# A nanobody against Lactobacillus NU1, swap by swap

A methionine, on a loop just past the end of a helix, was the landmark of this site. It belonged to our target, the prophage DNA packaging protein NU1 from Lactobacillus. Every structure and binding effect here was computed rather than measured.

The target sequence: MQSSKPYLNRKEIAKYFGVADSTITYWASLGMPVANIDGRKLYGKASITAWLASHEMPSQKQNKKPVTMGVVKD

The starting nanobody: QVQLVESGGGLVQAGGSLRLSCAASRSIIRPFLMGWYRQAPGKQRELVADIASNGNTNYADSVKGRFTIARDNAKNTAYLQMNSLKPEDTAVYYCNAVWLDGPPRSLWGQGTQVTVSS

The two are predicted to dock like this:
């Protein structure tokens, strides 16, 4: 059951995701979207979820399996 | 290498049901987040539902009450039960999984067609 608020403070968004407060600060240093209104930081549930999902592993993009390769089965 | 193995799509009449599965095959580490996005022709990909490793779920408003997401952490697998399907649910459904054993990293499935006929 998620909160009805679309934007949360740092403590609240950490609790929403089940991570330490410091993890939110770390994600911000990696480019996680953060709204900043007059020095207040607000954290969007939807935008941060999308940001997490956007980190597609480079090896999957670069090493797509060929259709005809007898790829590793194990 | 970790792969997402998707199954369960197909053609169904309106009002019917389908169940999608997505397994993070060969993953040693439990995904933090698993979920589905969907994309209909000419539309942007949109979140359908997700579920965190602690069991917390999130649903798009358009599917609340009709779709249920669940996961089996022992199998690193998520399931999307889709009931009361409507033609508007027709789309390609993409599984996404996120790991947090370092910086965030994710994988996307190849997509599963779901077609709901009127």

Numbering runs sequentially along each chain, without an antibody scheme. The binder's CDR3 lay against that methionine, M57, and the preceding helix, while CDR1 reached the target's F17 and V19. Each design was compared with the baseline, the best one so far.

## V98W

With V98W, predicted binding weakened sharply. The binder's CDR3 valine had rested against the target's L52, and the tryptophan version produced no reliable pose. The bulky ring probably lacked room beside the helix.

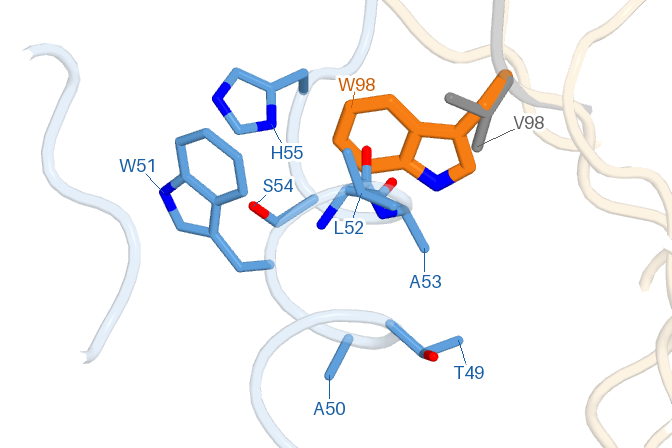
V98W, laid onto the earlier pose near the target's L52 and A53, with the old side chain gray, the new one orange and target residues blue. Here and below, any dashes link polar atoms that lie close in one sampled model; the discussion ignores those that don't recur across predictions.

## L100I

After L100I, the computed affinity was higher, and this became the baseline. Both side chains leaned on the target's W27, so the contacts did not explain the gain. Isoleucine branches closer to the backbone and may have fitted the ring better.

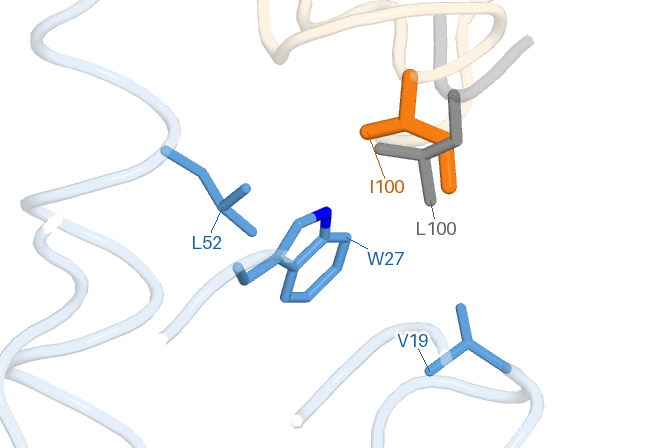
L100I beside the target's V19, W27 and L52.

## L107F

L107F was predicted to be detrimental to binding. Phenylalanine kept leucine's contact with the target's M57, but the binder's W99 lost its own. A new hydrogen bond from the binder's N54 to the target's Y16 backbone apparently did not compensate.

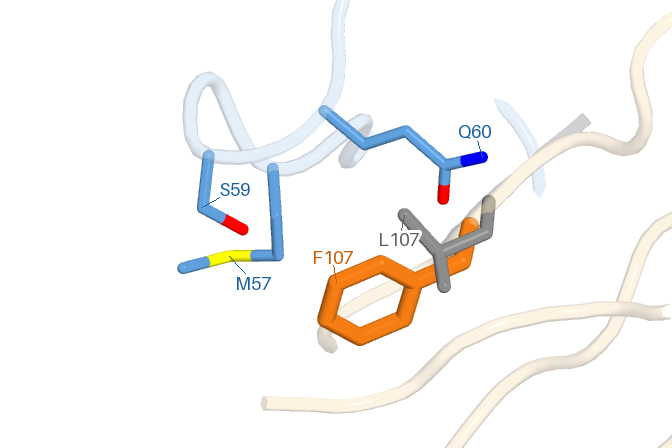
L107F with the target's M57, S59 and Q60.

## S106G

For this binder, S106G greatly hindered modelled binding. The CDR3 serine had nestled against the target's A53 and hydrogen-bonded to the backbone of A53 and E56. Glycine kept only the main-chain bonds to the target's H55 and M57. The pose moved, and the binder's W108 left the target's E56. Main-chain pairing alone seemed insufficient.

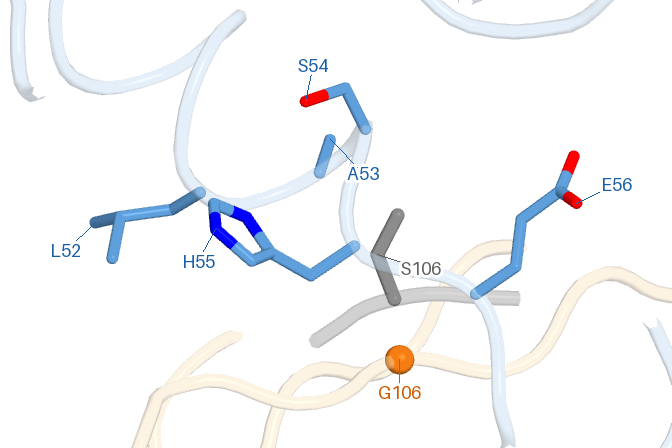
S106G along the target's L52 to E56.

## F32L

F32L seemed to leave predicted affinity intact, so the baseline stood. The CDR1 phenylalanine had touched the target's F17, V19 and W27; leucine reached only W27. In a shifted pose, however, the binder's L33 met F17 and its N54 bonded to the target's backbone at K15 and Y16, perhaps offsetting the loss.

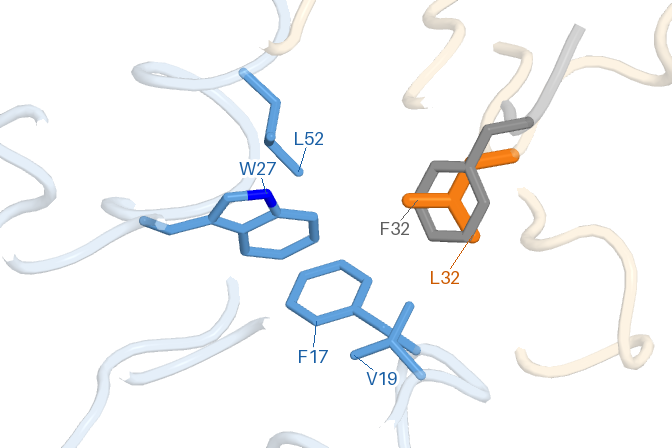
F32L among the target's F17, V19, W27 and L52.

## S106K

With S106K, computed binding fell steeply. No trustworthy pose emerged, so there were no new contacts to examine. A long, charged lysine probably could not fit where serine had tucked against the target's backbone.

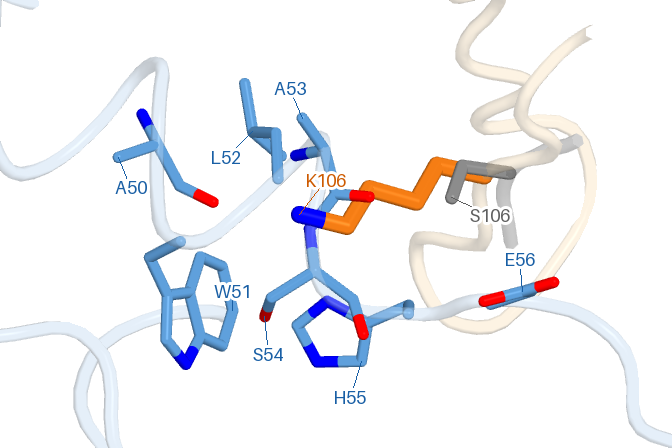
S106K, laid onto the earlier pose beside the target's A53 to E56.

## S106T

After S106T, the predicted affinity was much lower. Threonine kept the main-chain pairing and lay against the target's A53 and H55, but bonded to the backbone of L52 instead of A53 and E56. The binder's Y37 and N96 also lost contact with A53. Even one extra methyl group appeared to disturb this corner.

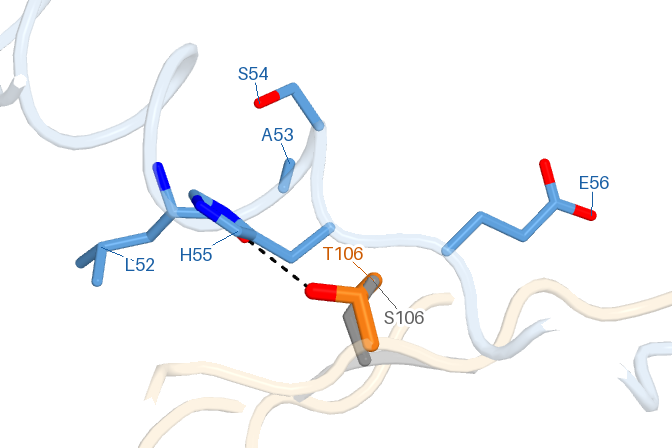
S106T next to the target's L52, A53, H55 and E56.

## L107Q

L107Q was likely detrimental to binding, according to the prediction. Polar glutamine only grazed the target's M57, where leucine had offered a hydrophobic surface, and the binder's W99 again lost M57. That looser packing may have outweighed a new bond from the binder's S106 to the target's H55 backbone.

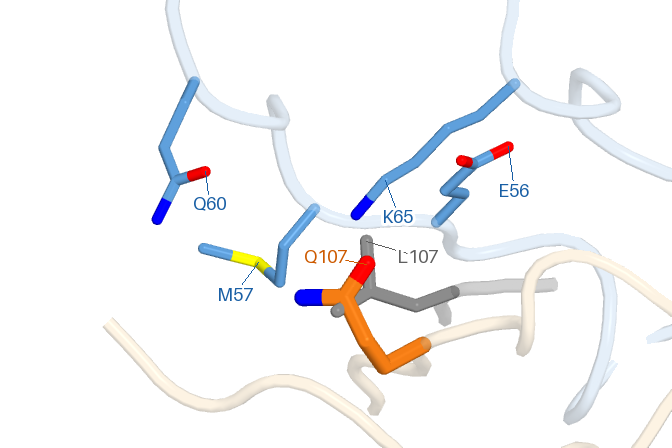
L107Q near the target's E56, M57 and Q60.

## R105H

R105H hindered predicted binding. Like arginine, histidine touched the target's M57, but the pose changed and the binder's W99 came away from that methionine. Arginine's long, flexible chain may have better accommodated the packing around it.

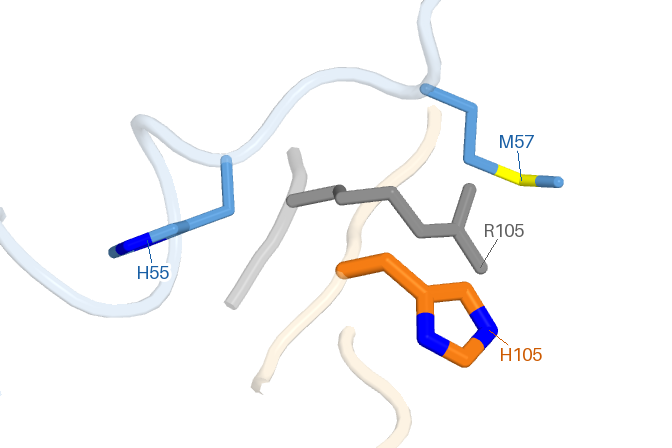
R105H with the target's H55 and M57.

## N54K

N54K seemed to leave computed affinity unchanged and was not kept. The CDR2 asparagine had just brushed the target's G18, whereas lysine hydrogen-bonded to its backbone. The pose shifted, and the binder's S106 gained a bond to the target's H55 backbone. Such bonds may bring little when they merely replace bonds to water.

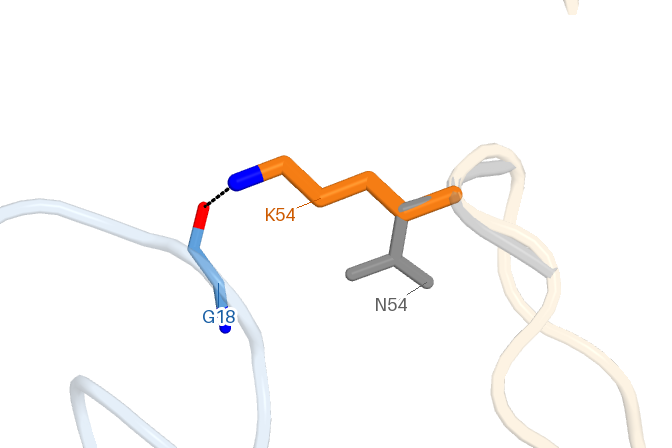
N54K beside the target's G18, with the old binder laid onto the new pose.

## L33Y

With L33Y, modelled binding weakened greatly. Tyrosine pressed against the target's T49, which the CDR1 leucine had scarcely reached, but the binder's Y37 lost the target's A53. The larger ring may have propped the framework away from the helix.

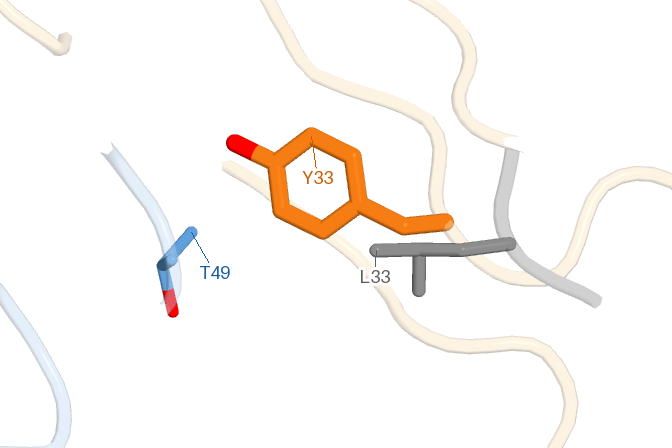
L33Y facing the target's T49.

## A52V

After A52V, the predicted affinity was higher, giving us a new baseline. The CDR2 alanine had made no lasting contact; valine reached the target's Y16 and F17. The binder's L33 and D50 also settled against the target's T49, and its N54 bonded to the Y16 backbone. A modest hydrophobic addition had apparently filled a gap beside the aromatic rings.

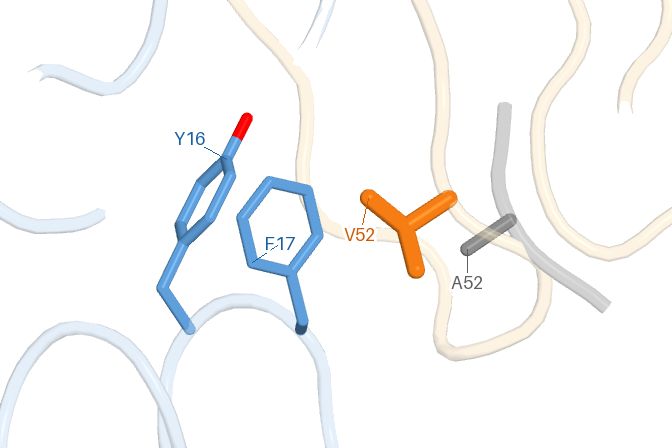
A52V with the target's Y16 and F17.

## D50S

D50S was predicted to be beneficial for binding and joined the baseline. The CDR2 aspartate had sat against the target's T49, while serine only skimmed T49 and Y16. Yet the binder's framework gained contacts: Y37 with the target's A50, and L47 with its A46 and T49. Removing bulk and charge plausibly let the surfaces close together.

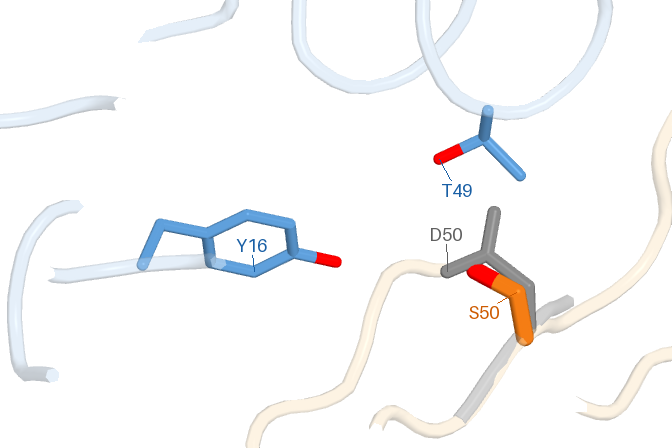
D50S near the target's Y16 and T49.

## T57V

For this binder, T57V was computed to be binding-neutral and was set aside. The CDR2 threonine's backbone had hydrogen-bonded to the target's Y16, which the similarly shaped valine touched only lightly. That bond appeared dispensable.

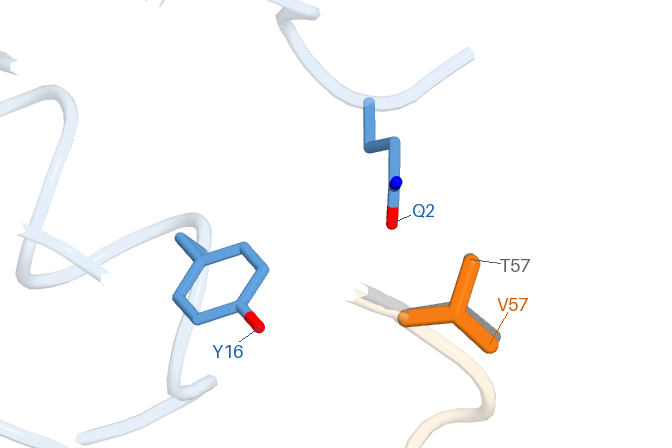
T57V with the target's Q2 and Y16.

## L107R

L107R seemed to leave predicted affinity intact, and leucine stayed. Arginine preserved the packing against the target's M57 and bonded to its P58 backbone, while the binder's W108 lost a bond to the target's A53 backbone. Unlike phenylalanine and glutamine, tested on an earlier baseline, it spared the W99 contact with M57, which may explain why it was tolerated.

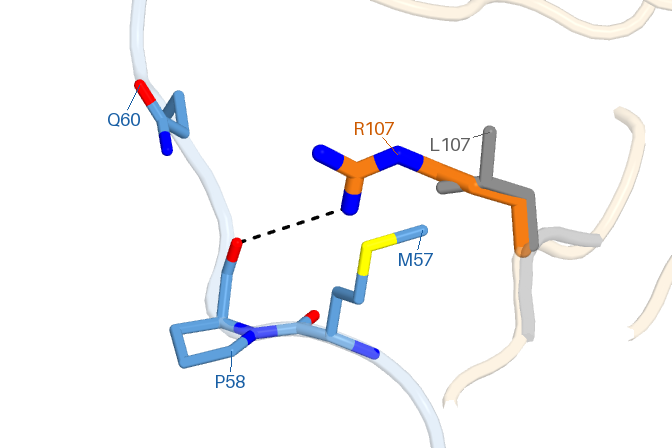
L107R beside the target's M57, P58 and Q60.

## N58G

With N58G, modelled binding held steady, so the baseline remained. The CDR2 asparagine had glancing contacts with the target's Y16, K45 and A46; glycine retained only the one with Y16. The side chain apparently contributed little.

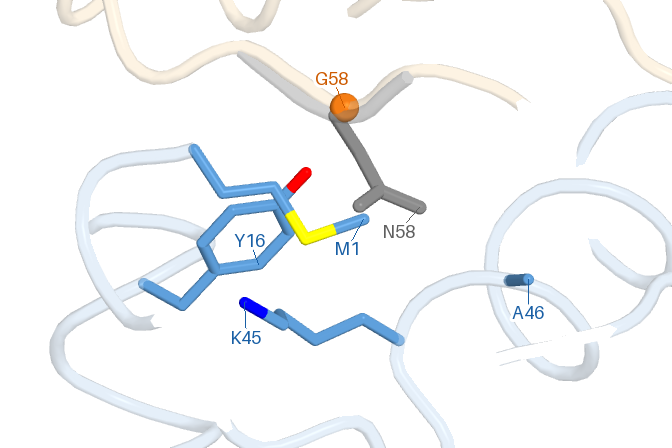
N58G near the target's Y16, K45 and A46.

## What this target wants

The best design carried L100I, A52V and D50S. It was predicted to bind far better than the start, with a confidently modelled interface.

Its sequence: QVQLVESGGGLVQAGGSLRLSCAASRSIIRPFLMGWYRQAPGKQRELVASIVSNGNTNYADSVKGRFTIARDNAKNTAYLQMNSLKPEDTAVYYCNAVWIDGPPRSLWGQGTQVTVSS

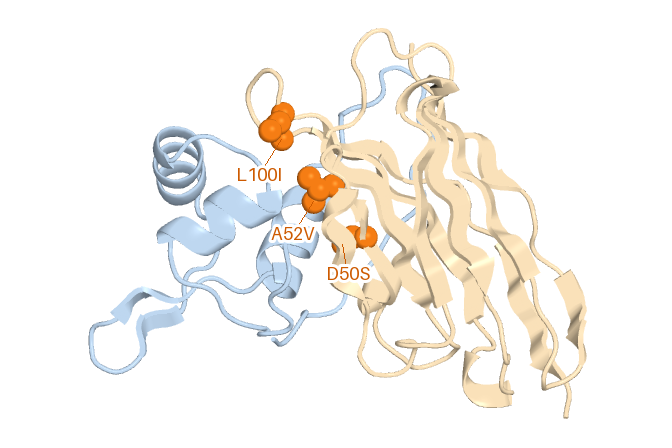
The final complex, with the target pale blue, the binder pale orange and the changed side chains as orange spheres.

In CDR3, the predictions favored serine at 106, small and able to bond to the target's backbone where the helix ended. They also favored keeping the binder's W99, R105 and L107 around the target's M57, although arginine could serve at 107. Compact, branched hydrophobic residues suited positions 98 and 100: valine against the target's L52 and isoleucine against its W27.

In CDR2, they favored valine at 52 against the target's Y16 and F17, and a small, uncharged serine at 50, with the binder's Y37 and L47 lying against the helix. Binder positions 32, 54, 57 and 58 tolerated the swaps tried.

The predictions argued against large aromatics at binder positions 33 and 98, against glycine, lysine or threonine at 106, and against swaps that cost W99 its contact with the target's M57. An added contact or hydrogen bond was no guarantee of better predicted binding, especially when neighboring residues lost theirs.